Reading an antibody interface on 3-dehydroquinate dehydratase

An arginine on a loop of 3-dehydroquinate dehydratase stands out at this site, held between two acidic side chains of the starting antibody Fv. All structures here are predicted, and every change in binding is a computational estimate rather than a measurement.

Target: MKILVLNGPNLGRLGTREPEIYGHTTHADLVALCEQTGKDLGVDVEVRQTNHEGEMIGWLHEAADDRIPVVLNAAAWTHYSVAVADACGMLTAPLVEVHISNVHKREDFRQHSYISAVASGVIVGLGVQGYPLAIRWLAER

Starting Fv: VH: QVQLQQSGAELVKPGASVKISCKASGYSFTYDEMNWVKQRPGKGLEWIGQIIIFNGNTNYNGKFKGKATLTADKSSSTAYMQFSSLTSEDSAVYFCARAEIDDGSALDYWGQGTTLTVSS VL: DIQMTQTTSSLSASLGDRVSISCRASQDVDKFFNWYQQKPDGTVKLLIHYASHLVSGVPSRFSGSGFGTDYSLTITNLEQEDIATYFCQQRFDLPFTFGAGTKLEIK

In silico complex, binder last:
Amino acid sequence: MKILVLNGPNLGRLGTREPEIYGHTTHADLVALCEQTGKDLGVDVEVRQTNHEGEMIGWLHEAADDRIPVVLNAAAWTHYSVAVADACGMLTAPLVEVHISNVHKREDFRQHSYISAVASGVIVGLGVQGYPLAIRWLAER
Amino acid sequence: QVQLQQSGAELVKPGASVKISCKASGYSFTYDEMNWVKQRPGKGLEWIGQIIIFNGNTNYNGKFKGKATLTADKSSSTAYMQFSSLTSEDSAVYFCARAEIDDGSALDYWGQGTTLTVSS
Amino acid sequence: DIQMTQTTSSLSASLGDRVSISCRASQDVDKFFNWYQQKPDGTVKLLIHYASHLVSGVPSRFSGSGFGTDYSLTITNLEQEDIATYFCQQRFDLPFTFGAGTKLEIK
Repeated sequence: MKILVLNGPNLGRLGTREPEIYGHTTHADLVALCEQTGKDLGVDVEVRQTNHEGEMIGWLHEAADDRIPVVLNAAAWTHYSVAVADACGMLTAPLVEVHISNVHKREDFRQHSYISAVASGVIVGLGVQGYPLAIRWLAER
Repeated sequence: QVQLQQSGAELVKPGASVKISCKASGYSFTYDEMNWVKQRPGKGLEWIGQIIIFNGNTNYNGKFKGKATLTADKSSSTAYMQFSSLTSEDSAVYFCARAEIDDGSALDYWGQGTTLTVSS
Repeated sequence: DIQMTQTTSSLSASLGDRVSISCRASQDVDKFFNWYQQKPDGTVKLLIHYASHLVSGVPSRFSGSGFGTDYSLTITNLEQEDIATYFCQQRFDLPFTFGAGTKLEIK
């Protein structure tokens, strides 16, 4: 079983660790967390990130064609992109929408998600732990 | 009611160090990206860098790497920028401004600015 | 680094006028592009995010447009309070960069 984790704009920029700081999550640490979660569950997890809308849409089309379940953090496109949402609507396996922050405690425009209308479930506000939780749900369904 | 309150103006000598604070209130600080921006008098804006609060990690503009150090204290909801080895070129107004970790598209709230004067 | 070019450094207009301020990025920034207003007292506010999305509380006489490399800010029915310097910024890629600014004055 394969699961595809897709991260939208700026999520590849979770920063550079300052000297000798342990336990802080970079994007590489997020990738490792997702891959280890897959390992523990006996599923193949692949993580991708892009700042380009067209590339994200292409990856969603790939997942639709190959019947791959998706964990998506669409980042800014959550609130702006009908095109990403339409691509999500083509998926033939479940989609779990994740956000690191609780978007419902932010500005009104951040509370609207084009992705939620086509997602199987939504996890918000649990930090990076939203990703392992989404992967587990997909693996154990 | 998001508010970013910066520390007061600083007058320092060349070679000194200074630490400017930015206290966030009216919201949960944890999932912010706190950015710092330099403006010399009559000049444009320069992005210095950001600290990502939940993980403590930083991204710096290469021009400021080694010059500025960004830190934060979650318990006091305060971000800090420390400069070392100050010169007259560091005389400027410095702003803190926040973005959001999941949607970092814009700097949606700005502090009032802190004037730094480096004079011999 | 992505260079942001505002070729007009200052602009003089009359009350009630329509003005447009242009900004060009050195590469496609996929609408990760913002406009900021700095008032004469030094305070800075976000006006427009994601190229064309007006921030809540900003007057509807402000609008943003563009895609790719070319973006503009338009102000209609110019008012005295619109005296400010306007900065563009990209947030597509590090380091995040600003234009040099366009100072708007009322003649």

Numbering runs sequentially along each chain. Antibody residues carry VH or VL, and unprefixed residues belong to the target. That arginine is R106, paired with VH D32 and VH E100. Nearby, R110 pairs with VH D103 and VH D108, while the light chain touches R13, N51, H52 and Y80. Each mutant is built on the incumbent, the best design so far, and compared with it.

Mutant 1. VH G56→I, in CDR-H2, is computed to be neutral. The glycine only grazes H24, and the isoleucine only grazes I21. A hydrophobic side chain needs a surface to bury against, and this one apparently finds little. The starting design remains the incumbent.

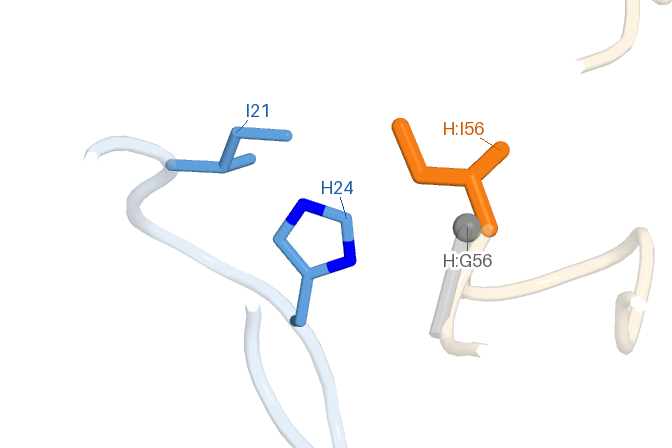
VH G56→I near target I21 and H24, with the old residue gray, the new one orange and the target's residues blue. Here and below, any dashes link polar atoms that lie close in one sampled model; the text counts only contacts that most of the models share.

Mutant 2. Together, VL D30→Y/K31→G/L94→E are computed to make no real difference. In CDR-L1, VL Y30 rests against H52, giving up the aspartate's hydrogen bond to the E53 backbone but also its closeness to that residue's negative charge. VL 31 has no lasting contact either way. In CDR-L3, VL E94 keeps the leucine's packing on R13 and adds a salt bridge. Gains and losses may cancel, and none of the mutations is kept.

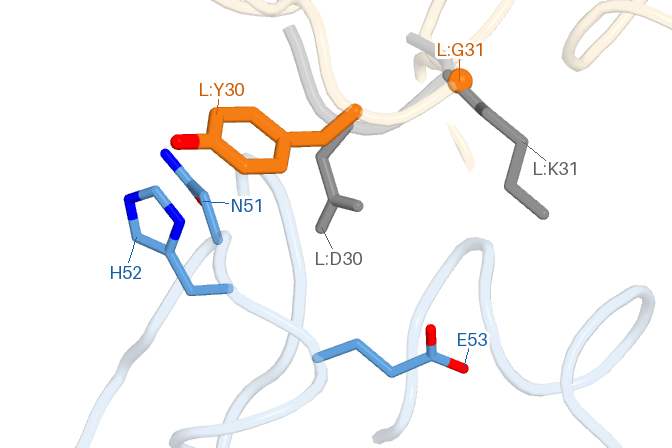
VL D30→Y/K31→G beside target N51, H52 and E53.

Mutant 3. With VH F54→P, the computed effect is unfavorable. The CDR-H2 phenylalanine lies against V128, whereas proline makes no persistent contact, and VH D102 also loses its hydrogen bond to N73. Lost hydrophobic packing is a likely cost, though proline may distort the loop too. The phenylalanine stays.

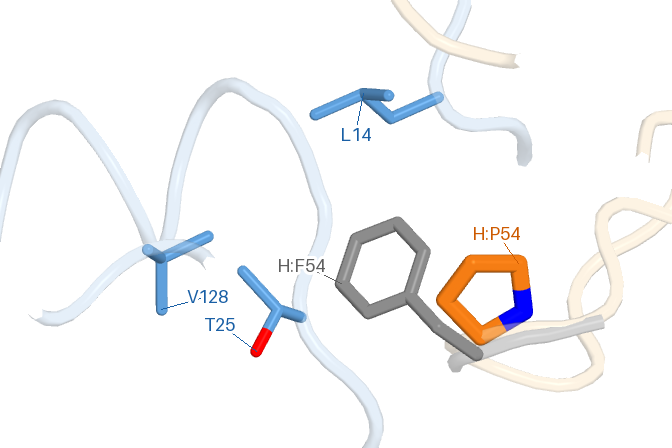
VH F54→P with target L14, T25 and V128.

Mutant 4. VH Y27→Q is computed to be favorable. The CDR-H1 tyrosine has no stable hold on the target, but glutamine packs against R106 and hydrogen-bonds to both R106 and E107. An amide can donate and accept hydrogen bonds, which plausibly suits these oppositely charged neighbors. The backbones of VH S28 and VH Y31 also pick up bonds to R106, although VH I101 slips off L14. This is the new incumbent.

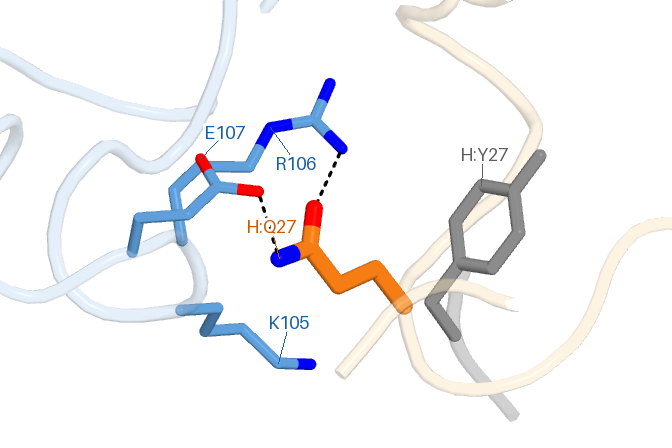
VH Y27→Q next to target K105, R106 and E107.

Mutant 5. The CDR-L1 mutation VL F32→L is computed to be favorable. Phenylalanine sits against P9 and W77, while leucine keeps P9 and trades W77 for N51. Elsewhere, VH N57 loses a bond to the T25 backbone. The smaller side chain may fit more comfortably, but the contacts offer no clear explanation. VL L32 joins VH Q27 in the incumbent.

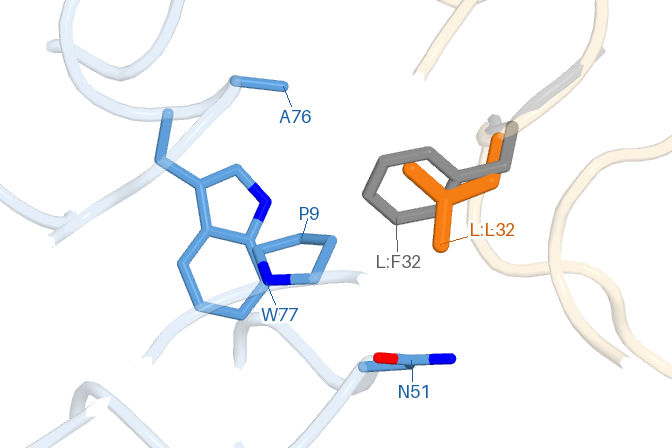
VL F32→L among target P9, N51, A76 and W77.

Mutant 6. Combining VH Q27→Y with VL H53→Y/F96→Y is computed to be unfavorable. Restoring the VH tyrosine removes the glutamine's contacts with R106 and E107, along with the neighboring backbone bonds to R106. In CDR-L2, VL Y53 still packs on Y80 and adds a bond to its backbone, while VL 96 merely brushes N10 in both forms. Mutant 4 makes the reversion the likeliest cause, and the incumbent stands.

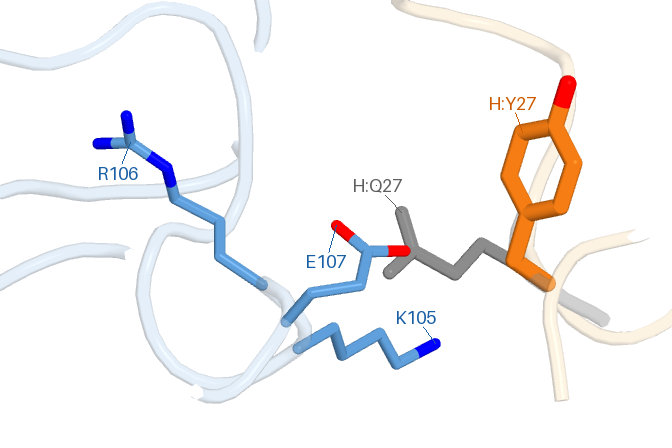
VH Q27→Y alongside target K105, R106 and E107.

Mutant 7. VH D108→E, in CDR-H3, is computed to be unfavorable. Both acids form a salt bridge with R110 and lie near the like-charged E107, so the local contacts do not explain the result. However, VH Q27 lets go of R106 and E107, suggesting that one extra methylene disturbs the surrounding network. The aspartate is retained.

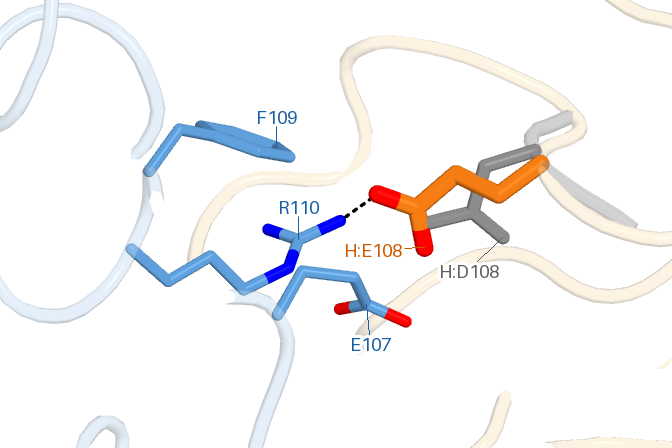
VH D108→E with target E107, F109 and R110.

Mutant 8. For VH D102→L/D103→V with VL H53→V, the computed result is strongly unfavorable. VH D102 reaches from CDR-H3 to hydrogen-bond with N73, S101 and the backbones of I100 and S101. Leucine keeps only the packing on H99 and gains a backbone bond to A76. VH V103 touches H79 and R110 but cannot replace the aspartate's salt bridge, and VL V53 still contacts Y80. Stripping carboxylates from a polar pocket probably does the damage, though no mutation is tested alone. All three are dropped.

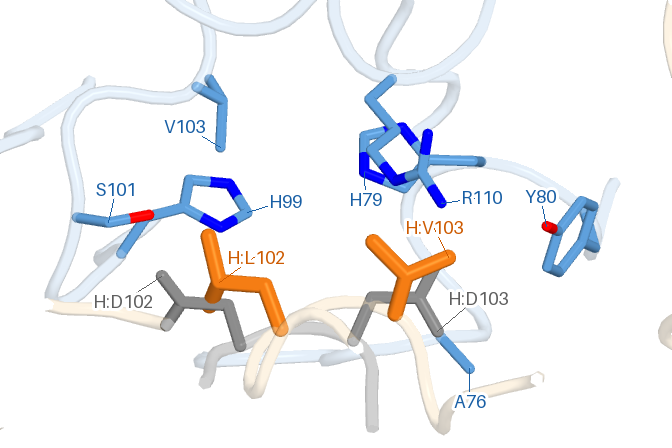
VH D102→L/D103→V amid target A76, H79, Y80, H99, S101, V103 and R110.

Mutant 9. VH S28→T plus VL L94→E/P95→L is computed to be favorable. Where VL L94 simply packs on R13, the glutamate lies against N10, G12 and R13 and hydrogen-bonds to the backbones of the last two. VL L95 reaches Y22, whereas the proline has no regular partner. VH T28 loses the serine's backbone bond to R106. Elsewhere, VH E33 gains a salt bridge to R13, while VH N55 and VH N57 give up bonds to the target backbone. VL L94→E also appears in the neutral mutant 2, so its value may depend on its neighbors. The whole set enters the incumbent.

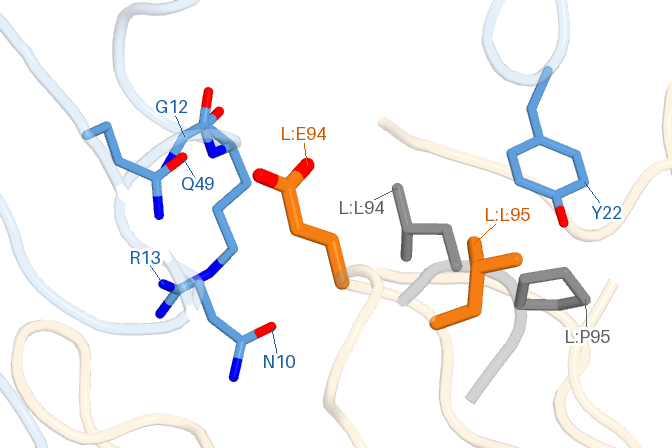
VL L94→E/P95→L with target N10, G12, R13, Y22 and Q49, the old binder superimposed on the new pose.

Mutant 10. VH I101→R is computed to be highly unfavorable. This CDR-H3 isoleucine nestles against L14 and I100. Arginine keeps L14 but leaves I100, packing on R13 and bonding to its backbone. The Fv shifts, and VH Q27 loses R106 and E107. A long, positive side chain seems ill suited to a hydrophobic spot beside another arginine, and the isoleucine stays.

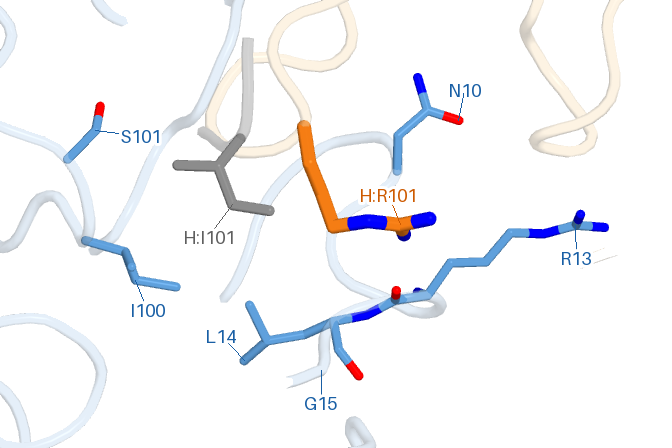
VH I101→R near target N10, R13, L14, G15, I100 and S101.

Mutant 11. On its own, VL D30→V is computed to be very unfavorable. The aspartate's bond to the E53 backbone disappears, and valine only skims N51 and H52. VL E94 also loses its bond to G12. Tyrosine is tolerated here among the other changes of mutant 2, perhaps because it packs on H52, while valine offers nothing in exchange. The incumbent is unchanged.

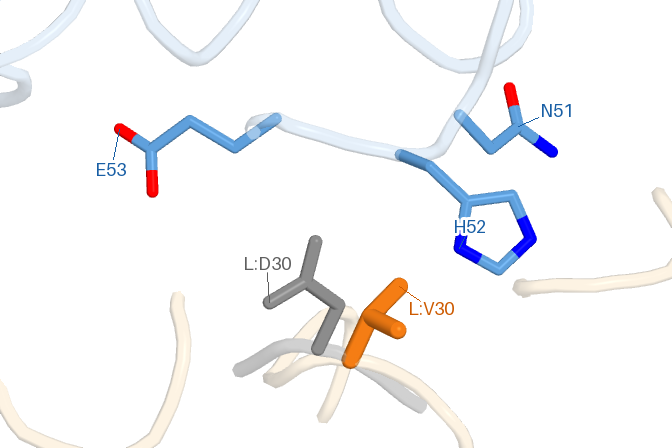
VL D30→V beside target N51, H52 and E53.

Mutant 12. The computed effect of VH E100→L is sharply unfavorable. Leucine preserves this CDR-H3 position's packing on R106 and R110, but loses the R106 salt bridge and the hydrogen bonds to S101 and R13. Between two arginines, filling the space is apparently no substitute for a negative charge. The glutamate remains.

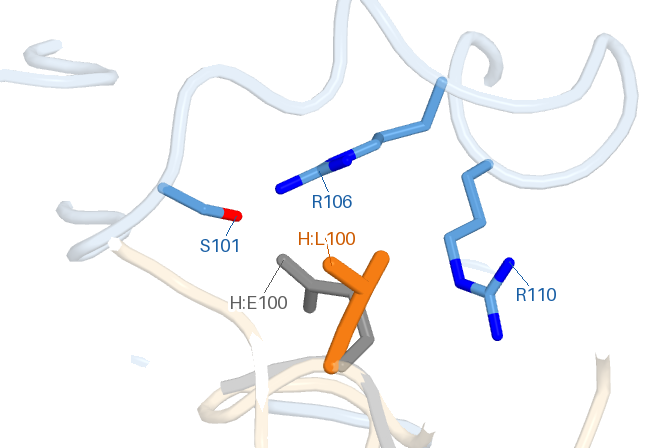
VH E100→L with target S101, R106 and R110.

Mutant 13. VH T28→N with VL L32→V/F92→D is computed to be heavily unfavorable. VH N28 regains a backbone bond to R106, but the shorter VL V32 no longer packs on P9. In CDR-L3, VL D92 gives up the phenylalanine's packing on N51 and H52 and its backbone bond to N51. The pose moves, and VH E33 loses R13. Reduced light-chain packing is a plausible cause, though the individual effects cannot be separated. The set is discarded.

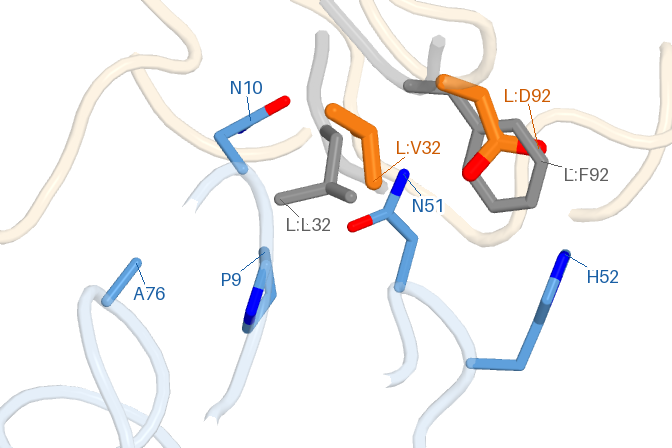
VL L32→V/F92→D among target P9, N10, N51, H52 and A76.

Mutant 14. Changing VL R91→Y, in CDR-L3, is computed to be strongly unfavorable. Tyrosine keeps the backbone bond to N10 and removes a positive charge near R13, but loses the arginine's packing on N10. VH E33 and VH Q27 also shed contacts. The arginine may help organize the interface in a way that outweighs the repulsion, and it stays.

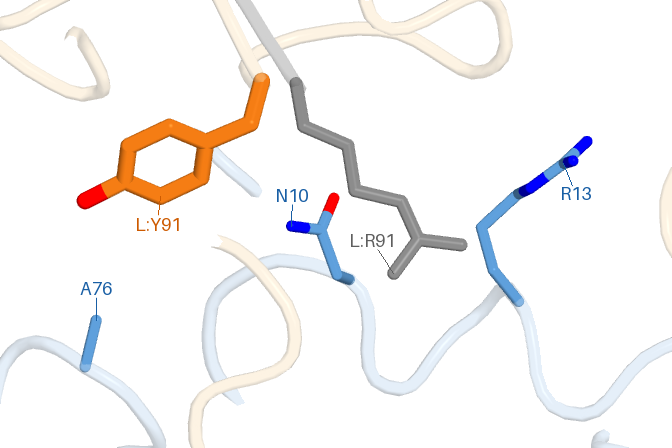
VL R91→Y with target N10, R13 and A76.

The best design overall is mutant 9, carrying VH Y27→Q/S28→T and VL F32→L/L94→E/P95→L. It is predicted to bind far better than the start, with a confidently modelled interface.

Final Fv: VH: QVQLQQSGAELVKPGASVKISCKASGQTFTYDEMNWVKQRPGKGLEWIGQIIIFNGNTNYNGKFKGKATLTADKSSSTAYMQFSSLTSEDSAVYFCARAEIDDGSALDYWGQGTTLTVSS VL: DIQMTQTTSSLSASLGDRVSISCRASQDVDKLFNWYQQKPDGTVKLLIHYASHLVSGVPSRFSGSGFGTDYSLTITNLEQEDIATYFCQQRFDELFTFGAGTKLEIK

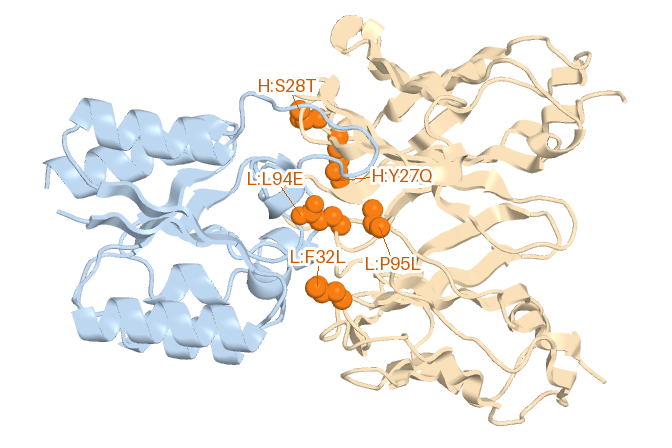
The final complex, with the target pale blue, the Fv pale orange and side chains that differ from the start as orange spheres.

The predictions favor meeting this target's arginines with acids: VH D32 and VH E100 at R106, VH D103 and VH D108 at R110, and VH E33 at R13. They also favor hydrogen-bonding side chains, with VH Q27 spanning R106 and E107, VH D102 at N73 and S101, and VL D30 at the E53 backbone. Hydrophobic packing comes from VH F54 on V128, VH I101 on L14 and I100, VL L32 on P9 and VL F92 on N51 and H52. VL R91 is preferred against N10, and VL E94 and VL L95 are supported only as part of a set. The changes to avoid are replacing CDR-H3 acids with hydrophobic residues, lengthening VH D108, putting a positive charge at VH 101, and removing a bond or packing contact with nothing to take its place.